The surface this nanobody covers is largely helical, with nonpolar side chains at its center, arginines along one side and a short strand along another. It belongs to RuvC from Methylacidiphilum, a crossover junction endodeoxyribonuclease that resolves Holliday junctions in DNA.

Target sequence: MNKPIRILGIDPAIRKMGYGIVESNGDSVQLISYGVINGNGNDQVRRLRQLYDGLFEIVQKYVPEQVAMESVIFVQNRKTAIDMGAARGVALLLFSLKDLPVFEYSPRTVKIAATGRGSARKEQVSFMVRAILSLNYSPPADAADALAVALAHVHNLWNVRKGYDFIS

Starting nanobody: QWQLVESGGGLVQAGGSLRLSCTASGFTLSSFHVGWYRQTAGNEREWVAFITIGDSTGYADSVKGRFTISRDNAKNTVYLQMNSLKPEDTAVYYCATYRPNRVGPSSWGQGTPVTVSS

All structures and binding outcomes here are computed predictions, and none has been tested by experiment. Residues are numbered sequentially along each chain, without an antibody numbering scheme.

At the start, the binder's Trp47 and Phe50 rest against the target's Phe127 and Met128, while acidic framework residues pair with target arginines. The binder's CDR3 loop reaches the strand around target Val29. Each variant is built from, and compared with, the best design so far, called the template.

Problem: Do Tyr98Trp and Arg102Asn, both in CDR3, make this nanobody a weaker predicted binder?

Solution: No, it is predicted to be a stronger one, and it becomes the template. Tyr98 touches the target's Met128, whereas the larger tryptophan also reaches Ile132 and Phe166. Asn102 keeps the arginine's hydrogen bond to the backbone of target Asp27 and its contact with Ser28, but no longer lies against Asp27. The wider nonpolar coverage could explain the gain, though this variant alone cannot separate the changes.

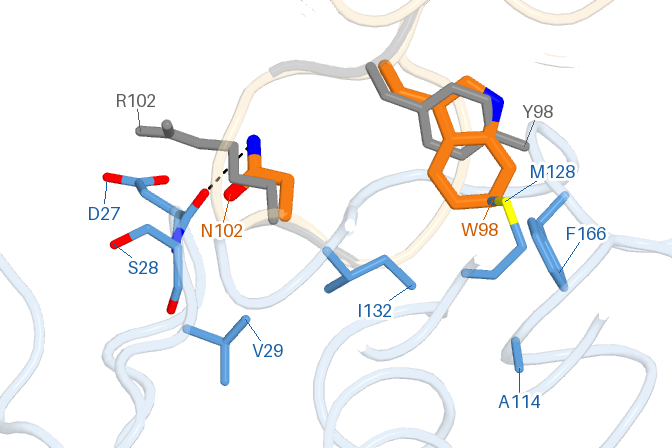
Tyr98Trp and Arg102Asn near target Asp27, Ser28, Met128, Ile132 and Phe166, with old side chains gray, new ones orange and target residues blue. Dashes in these pictures mark polar contacts in a single prediction; some don't hold up in repeat predictions, and the text doesn't count them.

Problem: Is the interaction likely to be reinforced by Asn101Gly and Asn102Ser in CDR3?

Solution: No, it is predicted to be undermined, so the template stays. Gly101 keeps a backbone hydrogen bond with target Val29, but the bonds to Ile132 and Ser134 disappear. Ser102 gives up the target's Asp27 and Ser28 and only grazes Ile132. Either shortened side chain could be responsible.

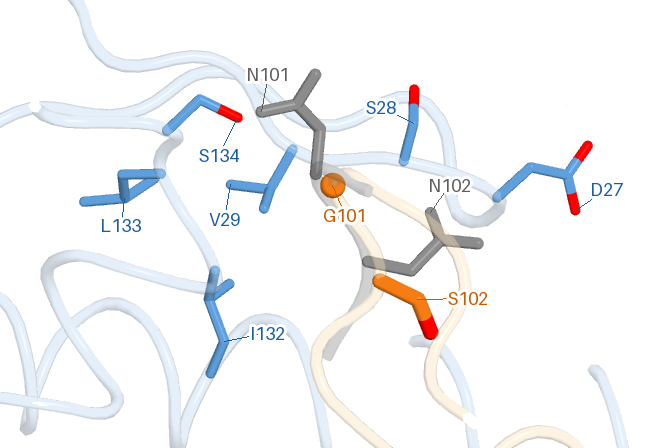
Asn101Gly and Asn102Ser with target Asp27, Ser28, Val29, Ile132 and Ser134.

Problem: Is the Asn102Arg variant predicted to strengthen or weaken binding?

Solution: It is predicted to strengthen it, and the change is kept. In place of asparagine's hydrogen bond to the backbone of target Asp27, arginine lies along that residue and forms a salt bridge, a plausible source of the gain. This new template differs from the start only by Tyr98Trp, so the tryptophan can now be credited with the earlier improvement.

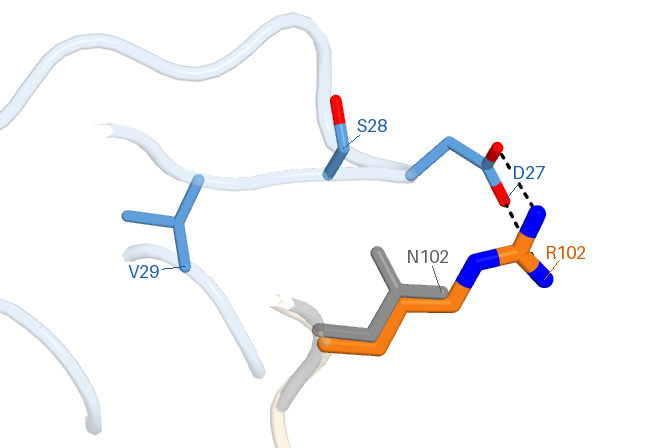
Asn102Arg beside target Asp27, Ser28 and Val29.

Problem: Does Phe50Ile in CDR2 sacrifice predicted binding strength?

Solution: Yes, a great deal of predicted strength is lost. Isoleucine still touches the target's Phe127 and Met128, but the binder's Trp47 loses Met128, and its Asn101 loses a hydrogen bond to the backbone of target Ile132. A flat ring probably fills this space and supports its neighbors better than a branched side chain does.

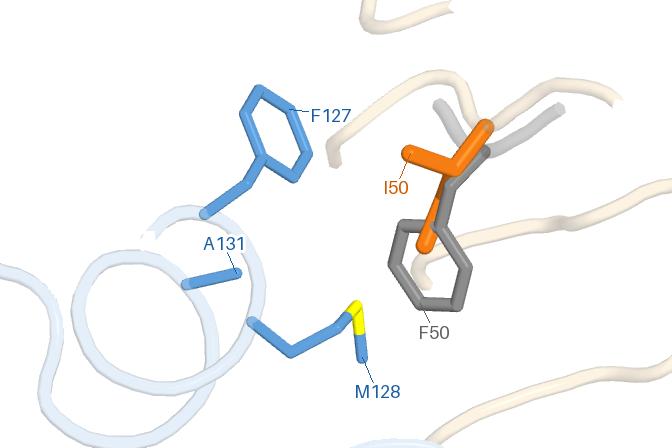
Phe50Ile against target Phe127, Met128 and Ala131.

Problem: Can Trp98Phe be regarded as beneficial for engagement of the target?

Solution: No, it is predicted to be highly detrimental. In the template, Trp98 nestles among the target's Ala114, Thr115, Met128 and Ile132, while phenylalanine makes no lasting contact. Being aromatic is apparently insufficient here, and tryptophan's larger ring system seems to provide the necessary reach.

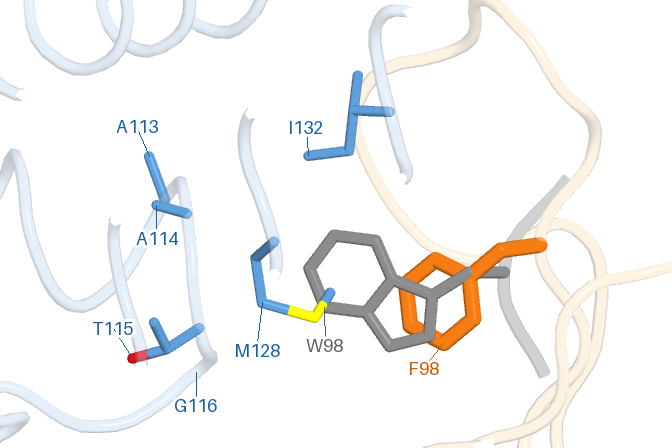
Trp98Phe among target Ala114, Thr115, Met128 and Ile132.

Problem: Does Thr57Leu in CDR2 make the nanobody a weaker predicted binder?

Solution: No, predicted binding is about unchanged, and the template keeps threonine. Both side chains only brush target Phe127, so the extra nonpolar bulk seems to have little to cover. The binder's Asn101 loses a bond to the target's Ile132 backbone here too, suggesting that this loss alone costs little.

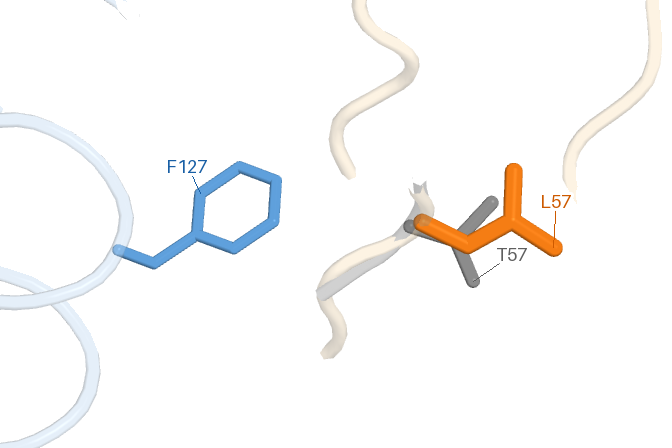
Thr57Leu near target Phe127.

Problem: Is the interaction likely to be reinforced by Gly104Thr in CDR3?

Solution: Yes, it is predicted to be reinforced, and this variant becomes the template. Glycine merely skims target Ala113, whereas threonine hydrogen-bonds to Asp27. The binder's Val103 now lies against Asp27 and pairs with its backbone, and Arg102 gains contact with target Ser28. In exchange, Val103 leaves the target's Ala113 and Leu151, and Asn101 drops a bond to the Ile132 backbone. Closer attachment around Asp27 appears to outweigh those losses.

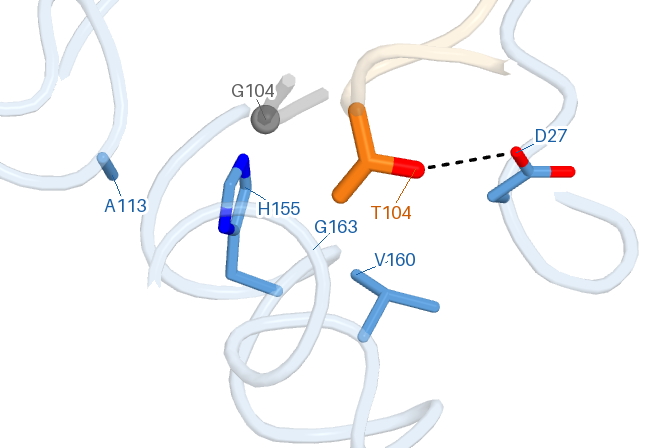
Gly104Thr with target Asp27, Ala113 and His155.

Problem: Is the Thr104Tyr variant predicted to strengthen or weaken binding?

Solution: It is predicted to weaken it. Tyrosine spreads across the target's Asp27, Val160 and Gly163, and binder Glu46 gains a salt bridge to target Arg117, but threonine's hydrogen bond to Asp27 is gone. That small, well-placed polar contact may be worth more than the surface the ring covers.

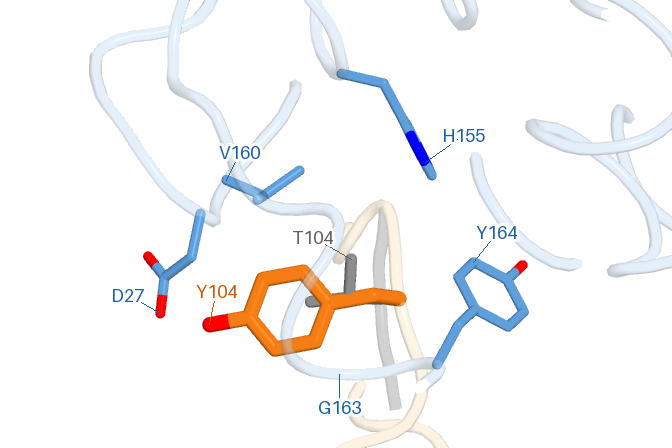
Thr104Tyr near target Asp27, Val160 and Gly163.

Problem: Do His33Ile in CDR1 and Tyr59Phe in CDR2 sacrifice predicted binding strength?

Solution: Yes, predicted strength falls sharply, and the binder can no longer be placed reliably on the target. His33 hydrogen-bonds to the backbone of target Ala131, which an isoleucine side chain cannot do, while Tyr59 has no consistent target contact. That makes the histidine change the likelier cause, but neither is tested alone.

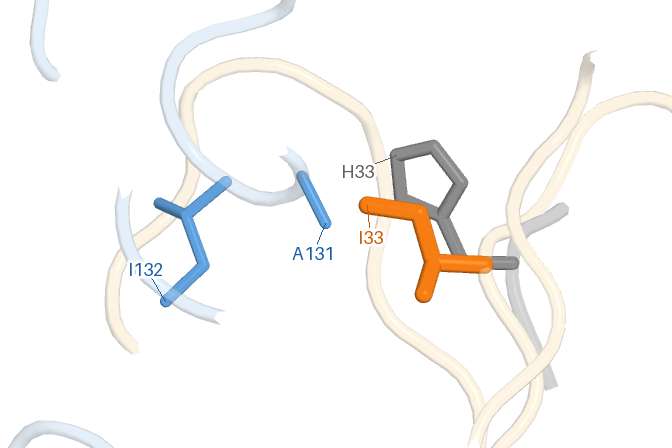
His33Ile beside target Ala131 and Ile132.

Problem: Can Ser56Trp in CDR2, together with Thr104Met, be regarded as beneficial for engagement?

Solution: No, the pair is predicted to be inconsequential and is not kept. Ser56 hardly reaches target Phe127, while tryptophan leans on both Phe127 and Arg130. Met104 trades the hydrogen bond to target Asp27 for contact with His155 and Trp158, and binder Glu46 gains a salt bridge to target Arg117. A gain may be canceling a loss, or both changes may be neutral.

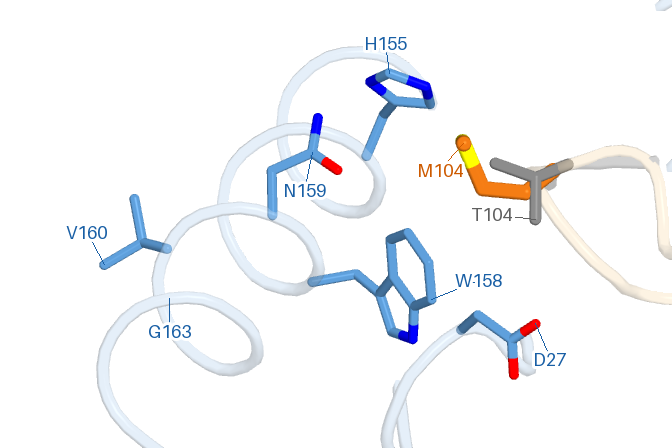
Thr104Met with target Asp27, His155 and Trp158.

Problem: Do Asn101Gly and Thr104Gly make the nanobody a weaker predicted binder?

Solution: Yes, it is predicted to be weaker. Gly101 retains the backbone pairing with target Val29 and Ile132 but lacks asparagine's additional bonds to Val29 and Ser134. Positions 103 and 104 both let go of target Asp27, and Arg102 leaves Ser28. New contacts from binder Trp47 to target Arg117 and from Val103 to Leu151 apparently fail to compensate. Both glycines may contribute.

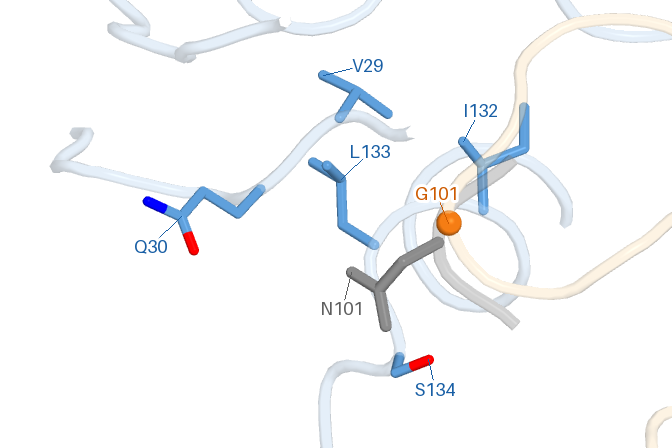
Asn101Gly among target Val29, Ile132 and Ser134.

Problem: Is the interaction likely to be reinforced by Arg102Leu?

Solution: No, it is predicted to be severely undermined, and no dependable bound arrangement emerges. Arg102 rests on the target's Asp27 and Ser28 and pairs with the aspartate's charge. Leucine offers neither arginine's charge nor asparagine's polar group, which probably makes it a poor match for this polar edge.

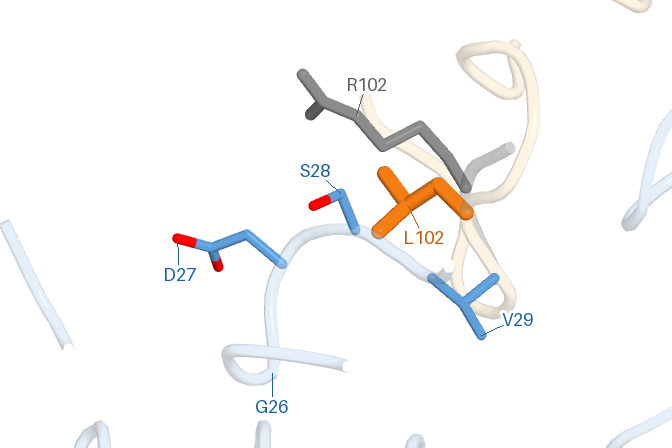
Arg102Leu beside target Asp27, Ser28 and Val29.

Problem: Is the Asn101Trp variant predicted to strengthen or weaken binding?

Solution: It is predicted to weaken it greatly, leaving the binder's position uncertain. Asn101 is hydrogen-bonded between the target's Val29, Ile132 and Ser134. Tryptophan is presumably too bulky for that slot, although there are no trustworthy new contacts to confirm this.

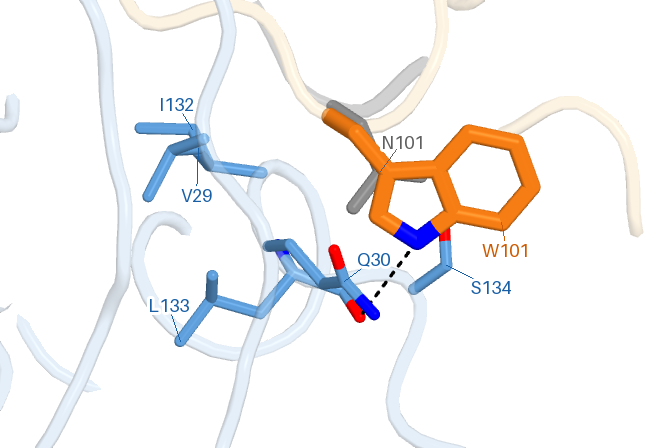
Asn101Trp with target Val29, Gln30, Ile132 and Ser134.

Problem: Do Ser56Thr and Gly58Thr in CDR2 sacrifice predicted binding strength?

Solution: Yes, the predicted loss is large. Position 56 still only grazes target Phe127, but Thr58 presses against the ring that glycine scarcely reached. The binder's Trp47 loses Phe127 and picks up target Arg117, while its Asp61 settles against target Arg121. The added side chain at 58 may crowd Trp47 out of place, though the changes are not separated.

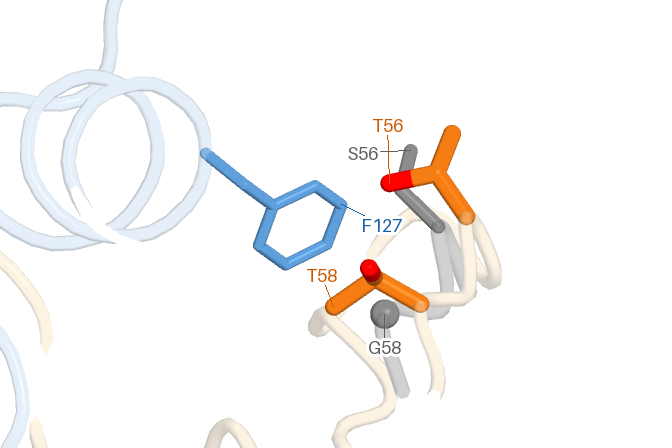
Ser56Thr and Gly58Thr near target Phe127.

Problem: Can Asn101Lys be regarded as beneficial for engagement of the target?

Solution: No, it is predicted to be detrimental. Lysine preserves the backbone pairing with target Val29 and Ile132, but loses the extra bond to Val29 and touches Ser134 without hydrogen-bonding to it. Binder Glu46 gains a salt bridge to target Arg117, and Pro105 meets target Tyr164, yet these seem not to replace what the short amide provides.

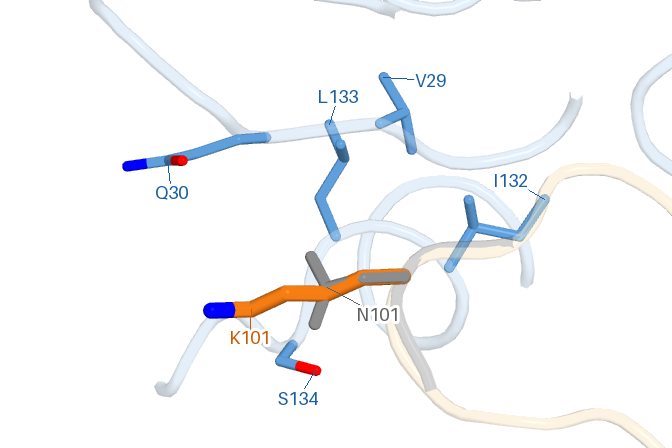
Asn101Lys among target Val29, Ile132 and Ser134.

The best design overall is the Gly104Thr variant, which also carries Tyr98Trp. Its predicted binding is far better than that of the start, and its interface is modeled with confidence.

Final nanobody: QWQLVESGGGLVQAGGSLRLSCTASGFTLSSFHVGWYRQTAGNEREWVAFITIGDSTGYADSVKGRFTISRDNAKNTVYLQMNSLKPEDTAVYYCATWRPNRVTPSSWGQGTPVTVSS

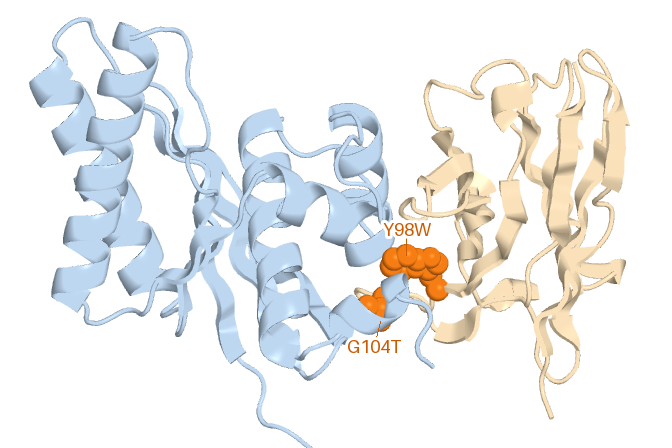
The whole final complex, with the target pale blue, the binder pale orange and the side chains from Tyr98Trp and Gly104Thr as orange spheres.

The predictions favor a binder that covers the target's Phe127, Met128 and Ile132 with large aromatic side chains: Trp47, Phe50 and Trp98. Around that center, the best design keeps His33 bonded to the backbone of target Ala131, with Glu44 and Asp61 paired to target Arg108 and Arg121. Trp47 and these acidic residues are never varied, so their roles rest on contacts alone.

Along the target's strand, the predictions favor precise polar chemistry from CDR3. Asn101 links target Val29, Ile132 and Ser134, Arg102 supplies a positive charge for Asp27, and Thr104 adds a hydrogen bond to the same aspartate. Between them, Val103 pairs with the Asp27 backbone and rests against target Val154 and His155.

They disfavor smaller side chains at binder positions 50 and 98, long or bulky ones at 101, loss of the charge at 102 and tyrosine at 104. Paired changes also suggest caution about glycine at 101, replacing His33 or enlarging Gly58. Touching more of this target is not enough to improve predicted binding, especially when it costs a well-placed hydrogen bond.